Student: The target is a DUF6173 family protein from Methylorubrum: MQFISSNYNKSEVKEQTDISRESHEQKKSSDENAASKHTFIALINAVRIFELSLDHMHEIGAYFVSDAGGRTFHVRRISQSGSLIIFEGMFDGHPIHLVKHHTQVNIALIALPKINTEPARIGFVAGD

The starting design is a 63-residue minibinder: SMLEESMENAKKIYDSLLKRYKKVSKENKDGDPDLDEQLKNIKFKMDVFKDNYDDLSEVKAAQ

Predicted complex (target, then binder):
Amino acid sequence: MQFISSNYNKSEVKEQTDISRESHEQKKSSDENAASKHTFIALINAVRIFELSLDHMHEIGAYFVSDAGGRTFHVRRISQSGSLIIFEGMFDGHPIHLVKHHTQVNIALIALPKINTEPARIGFVAGD
Amino acid sequence: SMLEESMENAKKIYDSLLKRYKKVSKENKDGDPDLDEQLKNIKFKMDVFKDNYDDLSEVKAAQ
Repeated sequence: MQFISSNYNKSEVKEQTDISRESHEQKKSSDENAASKHTFIALINAVRIFELSLDHMHEIGAYFVSDAGGRTFHVRRISQSGSLIIFEGMFDGHPIHLVKHHTQVNIALIALPKINTEPARIGFVAGD
Repeated sequence: SMLEESMENAKKIYDSLLKRYKKVSKENKDGDPDLDEQLKNIKFKMDVFKDNYDDLSEVKAAQ
């Protein structure tokens, strides 16, 4: 008698487990994207507050530490793509893309002399 | 929320800068170079906070 009951429950248990696993994976992905966007929003605010301290002769740059020592570059755009924050700019006349996981964004903002007639301001592009 | 609070703050600061811009602009009917420089710097800061608001608005739209 009890053995027959467990066959029906086994089919229901498997279906419930699959639904629960799917929901858990969607929540993890949503949580990671939300955390990345929270970092991105904080970065927008920090950058704009720093730009407030500049005059019209200066523009924002970034300082990143690497194995070869610290480098500065003129930052032009910051984007968010899933868990990644991407810093795009110009280093010594060459394009540079610095790709970081949102939990590993460790940068210093620096005031640099403007390159062109008008100081550049950073553009921000959010991901889905 | 943090996003909506950030947007409200950017707008508040922009509006404060706009009031200052209008006041200095009124005082600068004669084209004083010192007031011209002040207007340039106020306008630059207004553009910064307008960009802040617009950037955050794009994040909101992407949610």

What does the site look like?

Tutor: The target offers a helical stretch with nonpolar F40, I41, I44 and L52 among polar N45, R48 and E51. A loop follows with L54, D55 and H56, and another segment contributes P119, R121, F124 and A126. All structures and binding outcomes here are computed predictions, not measurements. Each step modifies the incumbent, the best design so far. At first that is the starting design, which has no reliable placement on the target.

Student: What happens with F44Y/L56I in the binder's second helix?

Tutor: Neither original residue has contacts we can assign. Predicted affinity falls, and the variant also lacks a dependable pose, so there is no structural explanation.

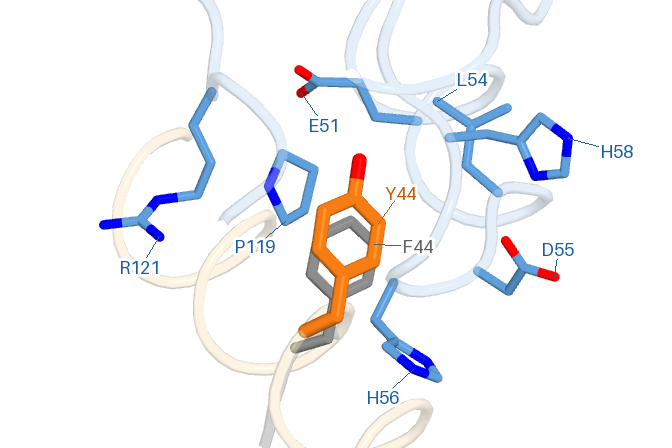
F44Y is shown near target H56, P119 and R121, with the old side chain gray, the new one orange and target residues blue. Throughout, dashed lines are the polar contacts of just the one model drawn; only those that persist from model to model count as bonds in the text.

Student: And Q63E, at the binder's tail?

Tutor: Q63 has no known partners. Predicted affinity is about the same with the added negative charge, and placement stays uncertain.

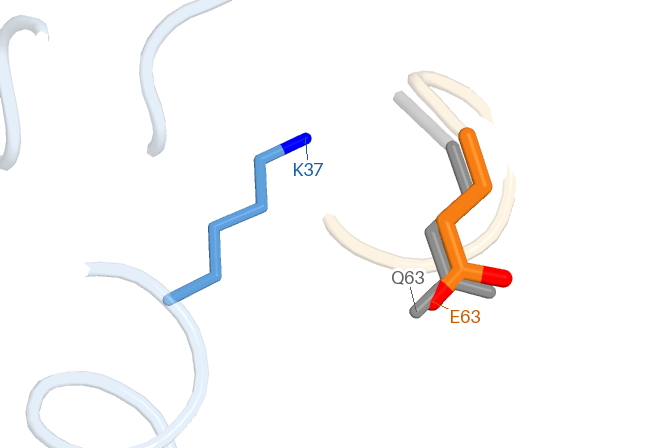
Q63E is shown with target K37.

Student: What about Q63N?

Tutor: This shortens the same glutamine but keeps its amide. Again predicted affinity hardly moves and no clear pose emerges, so the start remains the incumbent.

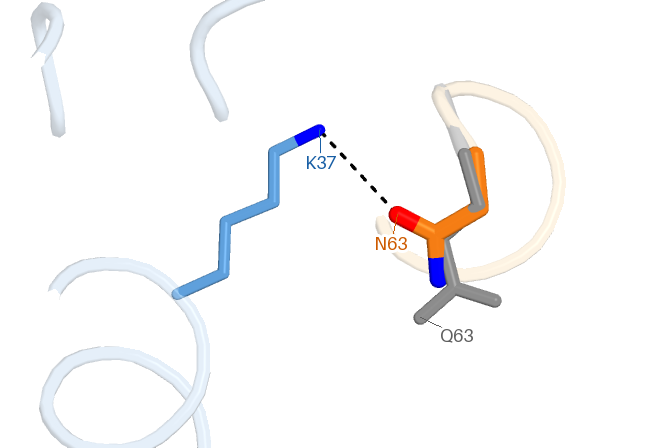
Q63N is shown with target K37.

Student: How does D51I fare?

Tutor: It makes a second-helix aspartate, whose contacts are unknown, nonpolar. This is expected to reduce affinity, though without a trustworthy pose the cause is unclear.

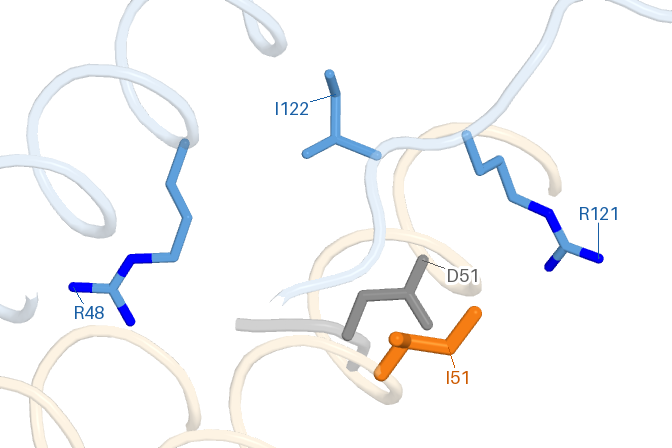
D51I is shown with target R48, R121 and I122.

Student: What does N9Q/F49N do?

Tutor: It changes one residue in each binder helix, neither with assignable contacts. Predicted affinity rises sharply, and this becomes the incumbent. There is now a credible pose, in which Q9 makes no lasting contact and N49 just grazes target L52. Removing the bulky phenylalanine may let the second helix settle against the target, but neither substitution appears alone.

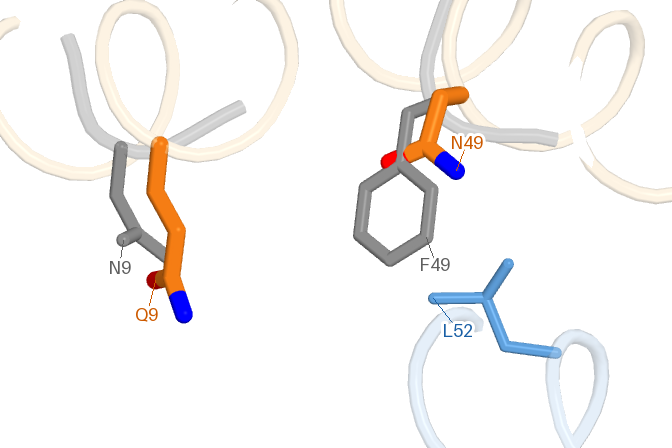
N9Q/F49N is shown with target L52.

Student: From there, what about M2G/V48L?

Tutor: Binder M2 rests against target I41, and V48 against target E51. The modelled interface deteriorates severely, leaving no reliable pose. Glycine removes a nonpolar side chain and leucine may crowd a snug position, so either could be responsible.

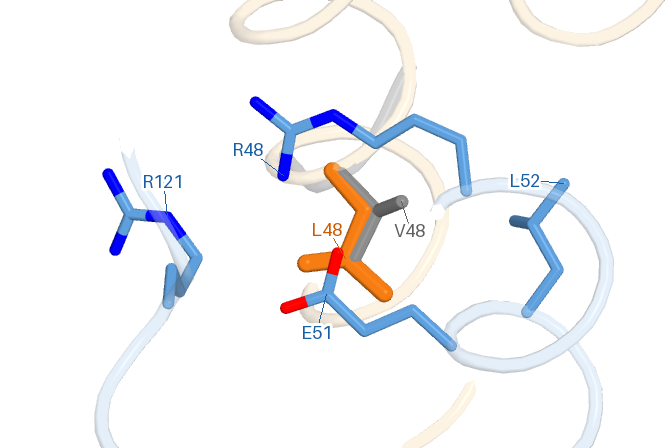
V48L is shown with target R48, E51, L52 and R121.

Student: And N41V/V59L?

Tutor: Binder N41 lies against target D55 and hydrogen bonds to the backbone of target H56, while V59 touches target F40 and I41. Predicted affinity falls steeply, and placement becomes uncertain. Valine's side chain cannot make that hydrogen bond, a plausible cost, although leucine may also fit poorly.

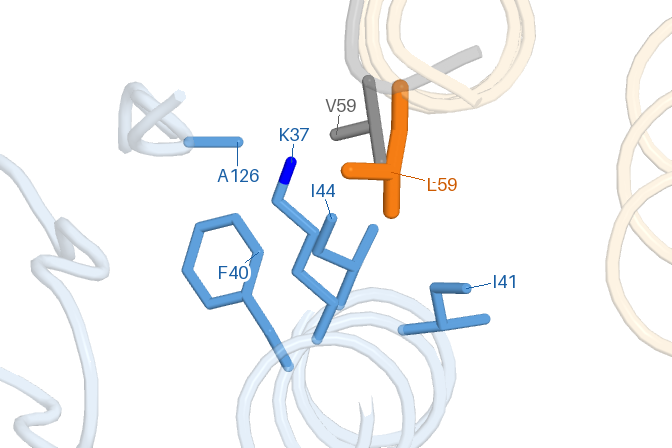
V59L is shown with target F40, I41, I44 and A126.

Student: What happens with V59I alone?

Tutor: It adds one carbon to that valine beside target F40 and I41. The modelled interface improves greatly, giving a new incumbent. I59 now meets target A126, and target R48 gains hydrogen bonds from binder N52 and the backbone of binder D51. Isoleucine keeps valine's branching near the backbone, unlike leucine, while reaching farther, which may seat the helix better.

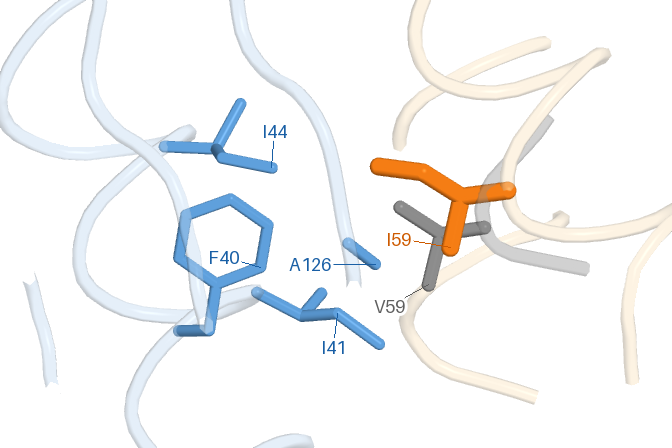
V59I is shown with target F40, I41, I44 and A126.

Student: How about A10T, in the first helix?

Tutor: A10 has no persistent contact with the target. Predicted affinity falls. Threonine makes none either, yet the bond from binder D51's backbone to target R48 disappears. The effect is probably indirect, perhaps because threonine is bulkier and less suited to a helix.

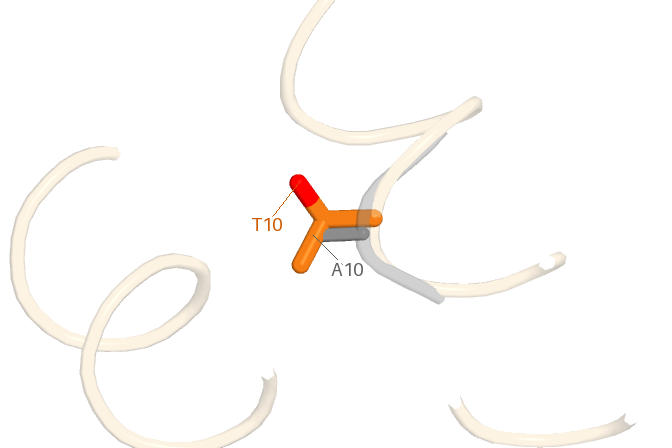
A10T is shown with no target residue near enough to draw.

Student: What comes of L56F?

Tutor: Binder L56 sits against target I44. The substitution is expected to reduce affinity greatly. Phenylalanine touches both I44 and N45 of the target, but the D51 backbone bond is lost. The ring may nudge the helix out of position, so touching more residues need not help.

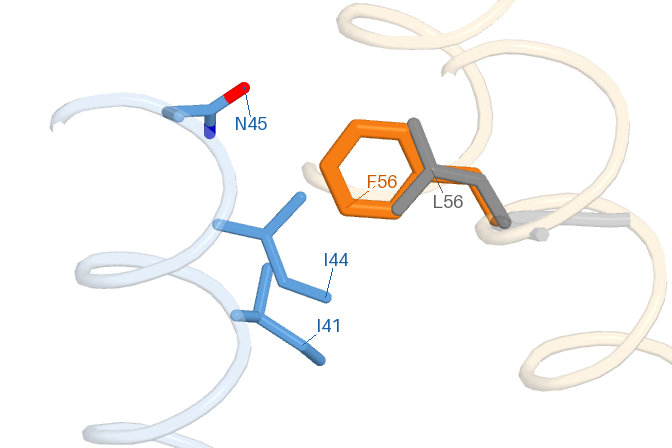
L56F is shown with target I41, I44 and N45.

Student: And M2I/L56I?

Tutor: Binder M2 and L56 cover target I41 and I44, respectively. The modelled interface deteriorates. I2 only brushes I41, and I56 has no regular partner. The hydrogen bond from binder S6 to target N45 goes, as does the D51 backbone bond. Isoleucine's shape seems to reach this patch less well, though the two effects cannot be separated.

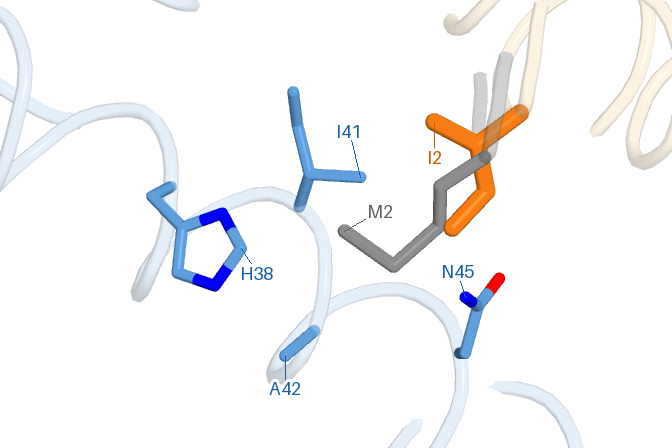
M2I is shown with target H38, I41, A42 and N45.

Student: What does D55Y do on the binder?

Tutor: That aspartate forms a salt bridge with target R48, and both leans on target F124 and hydrogen bonds to its backbone. Predicted affinity falls sharply, and no dependable pose remains. A large neutral ring probably cannot replace a compact carboxylate in those interactions.

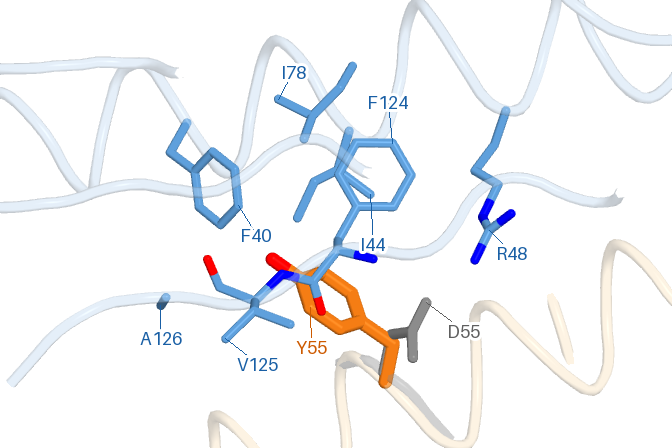
D55Y is overlaid on the incumbent's pose near target I44, R48, F124 and A126.

Student: What about K45V/N49D?

Tutor: Binder K45 hydrogen bonds to the backbone of target L52 and L54, and both K45 and N49 touch L52. The modelled interface deteriorates badly, with no clear placement. Valine cannot donate lysine's hydrogen bonds to backbone carbonyls, a likely cost, but the new charge at 49 may contribute.

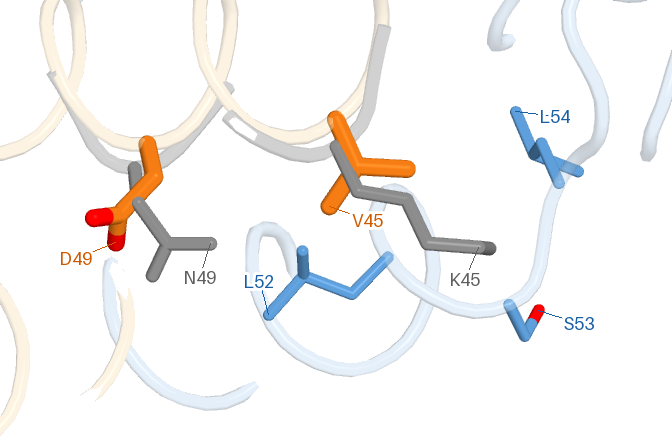
K45V/N49D is overlaid on the incumbent's pose near target L52, S53 and L54.

Student: How does F44Y/N52S turn out?

Tutor: Binder F44 nestles among target L54, D55, H56, P119 and R121, while N52 touches and hydrogen bonds to target R48. Predicted affinity falls a long way. Tyrosine keeps the same neighbours, and binder M2 gains contact with target H38. Serine still touches R48, but its hydrogen bond is missing, as is the one from D51's backbone. Serine may be too short, though tyrosine's hydroxyl could also be unwelcome.

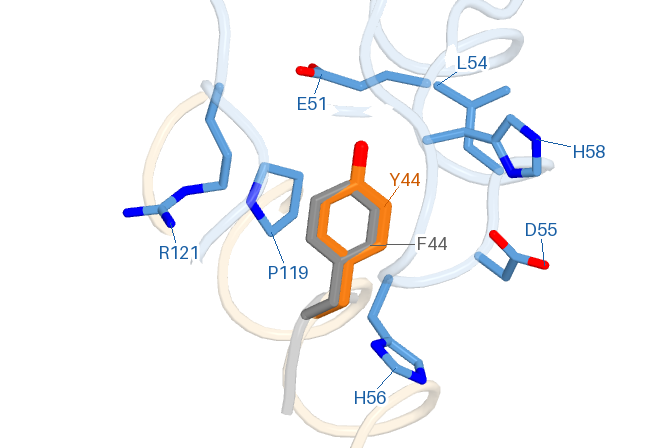
F44Y is shown with target L54, D55, H56, P119 and R121.

Student: And K40L/N52S?

Tutor: Binder K40 lies against target H56, and N52 bonds to target R48 as before. This pair is expected to reduce affinity substantially. Leucine keeps the H56 contact, but both hydrogen bonds to R48 vanish again, along with binder D55's bond to target F124. Binder I59 shifts from target A126 to F40, and V48 picks up target R48 and R121. Two large losses sharing N52S cast suspicion on serine without isolating it.

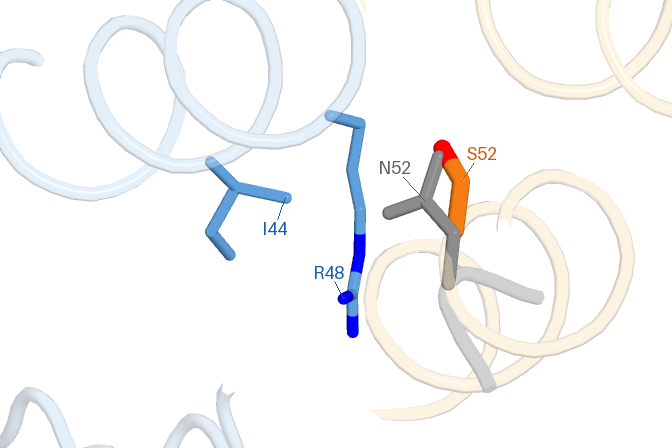
N52S is shown with target I44 and R48.

Student: What happens with S6V/K12A?

Tutor: In the first helix, S6 hydrogen bonds to target N45, while K12 has no consistent target partner. Predicted affinity rises, and this becomes the incumbent. V6 now rests against N45, and A12 stays out of contact. Binder V48 gains contact with target R121, and N49 hydrogen bonds to target R48. Meanwhile the D51 backbone bond goes, as do the salt bridges from binder D47 to R121 and binder D55 to R48. Valine's packing or alanine's preference for helices may outweigh those losses, but the contacts do not settle it.

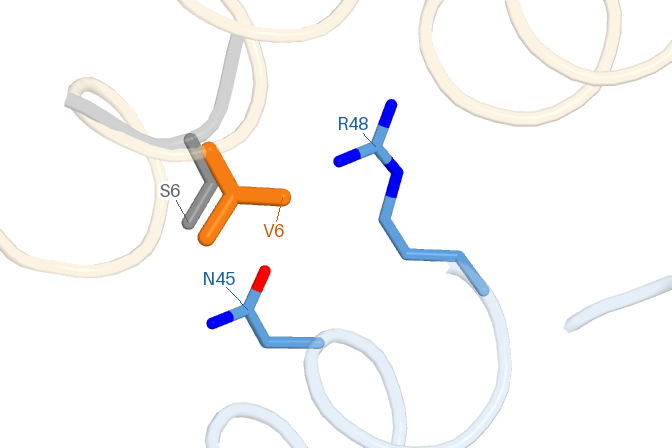
S6V is shown with target N45 and R48.

Student: What about K40S/K45L?

Tutor: Binder K40 touches target H56, and K45 holds the backbone of target L52 and L54. Predicted affinity falls steeply, and the pose becomes unreliable. Losing K45's amino group is a plausible cause, though shortening residue 40 may add to it.

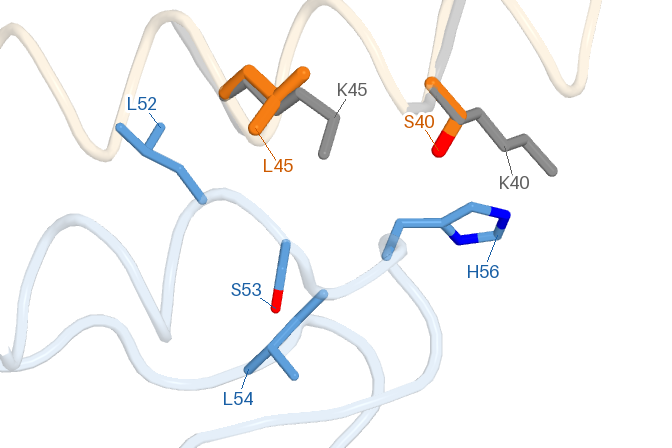
K40S/K45L is overlaid on the incumbent's pose near target L52, S53, L54 and H56.

Student: And K45I/L56Y?

Tutor: Binder K45 makes those same backbone bonds, and L56 covers target I44. The modelled interface deteriorates severely, with no convincing placement. Both substitutions are suspect, since isoleucine cannot supply the bonds and tyrosine puts a ring where phenylalanine fares poorly.

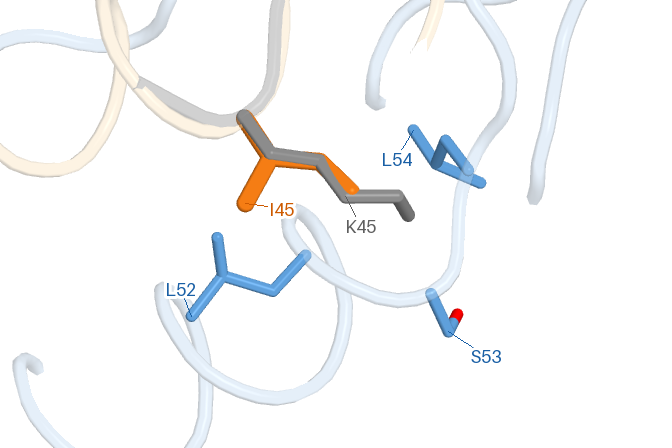
K45I is overlaid on the incumbent's pose near target L52, S53 and L54.

Student: Which design is best overall?

Tutor: The one carrying S6V/N9Q/K12A/F49N/V59I: SMLEEVMEQAKAIYDSLLKRYKKVSKENKDGDPDLDEQLKNIKFKMDVNKDNYDDLSEIKAAQ

Its predicted affinity is far above the start's, and its interface is modelled with confidence. The second helix makes most of the contacts, while M2, L3 and V6 in the first cover target I41, A42 and N45.

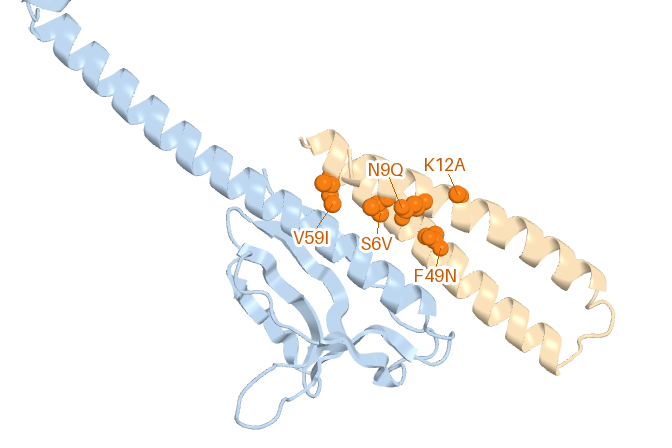
The whole final complex is shown with the target pale blue, the binder pale orange and side chains that differ from the start as orange spheres.

Student: So what does this target want from a binder?

Tutor: The predictions favor nonpolar side chains of particular shapes: isoleucine at binder position 59 beside target A126, and leucine rather than an aromatic ring at 56 against target I44. They also favor aspartate over tyrosine at 55, by the backbone of target F124. Single substitutions support all three choices, as well as keeping alanine at 10, outside the interface.

With less certainty, because the evidence comes from pairs, they favor hydrogen-bonding side chains along the second helix: N41 and K45 for the target's backbone from L52 to H56, and N49 and N52 for target R48. Around these, binder M2, V6, F44 and V48 supply nonpolar packing. The changes to avoid are making 41 or 45 nonpolar, shortening 52, and adding bulky rings at 49, 55 or 56. Individual salt bridges appear negotiable, since predicted affinity can rise even as some are lost.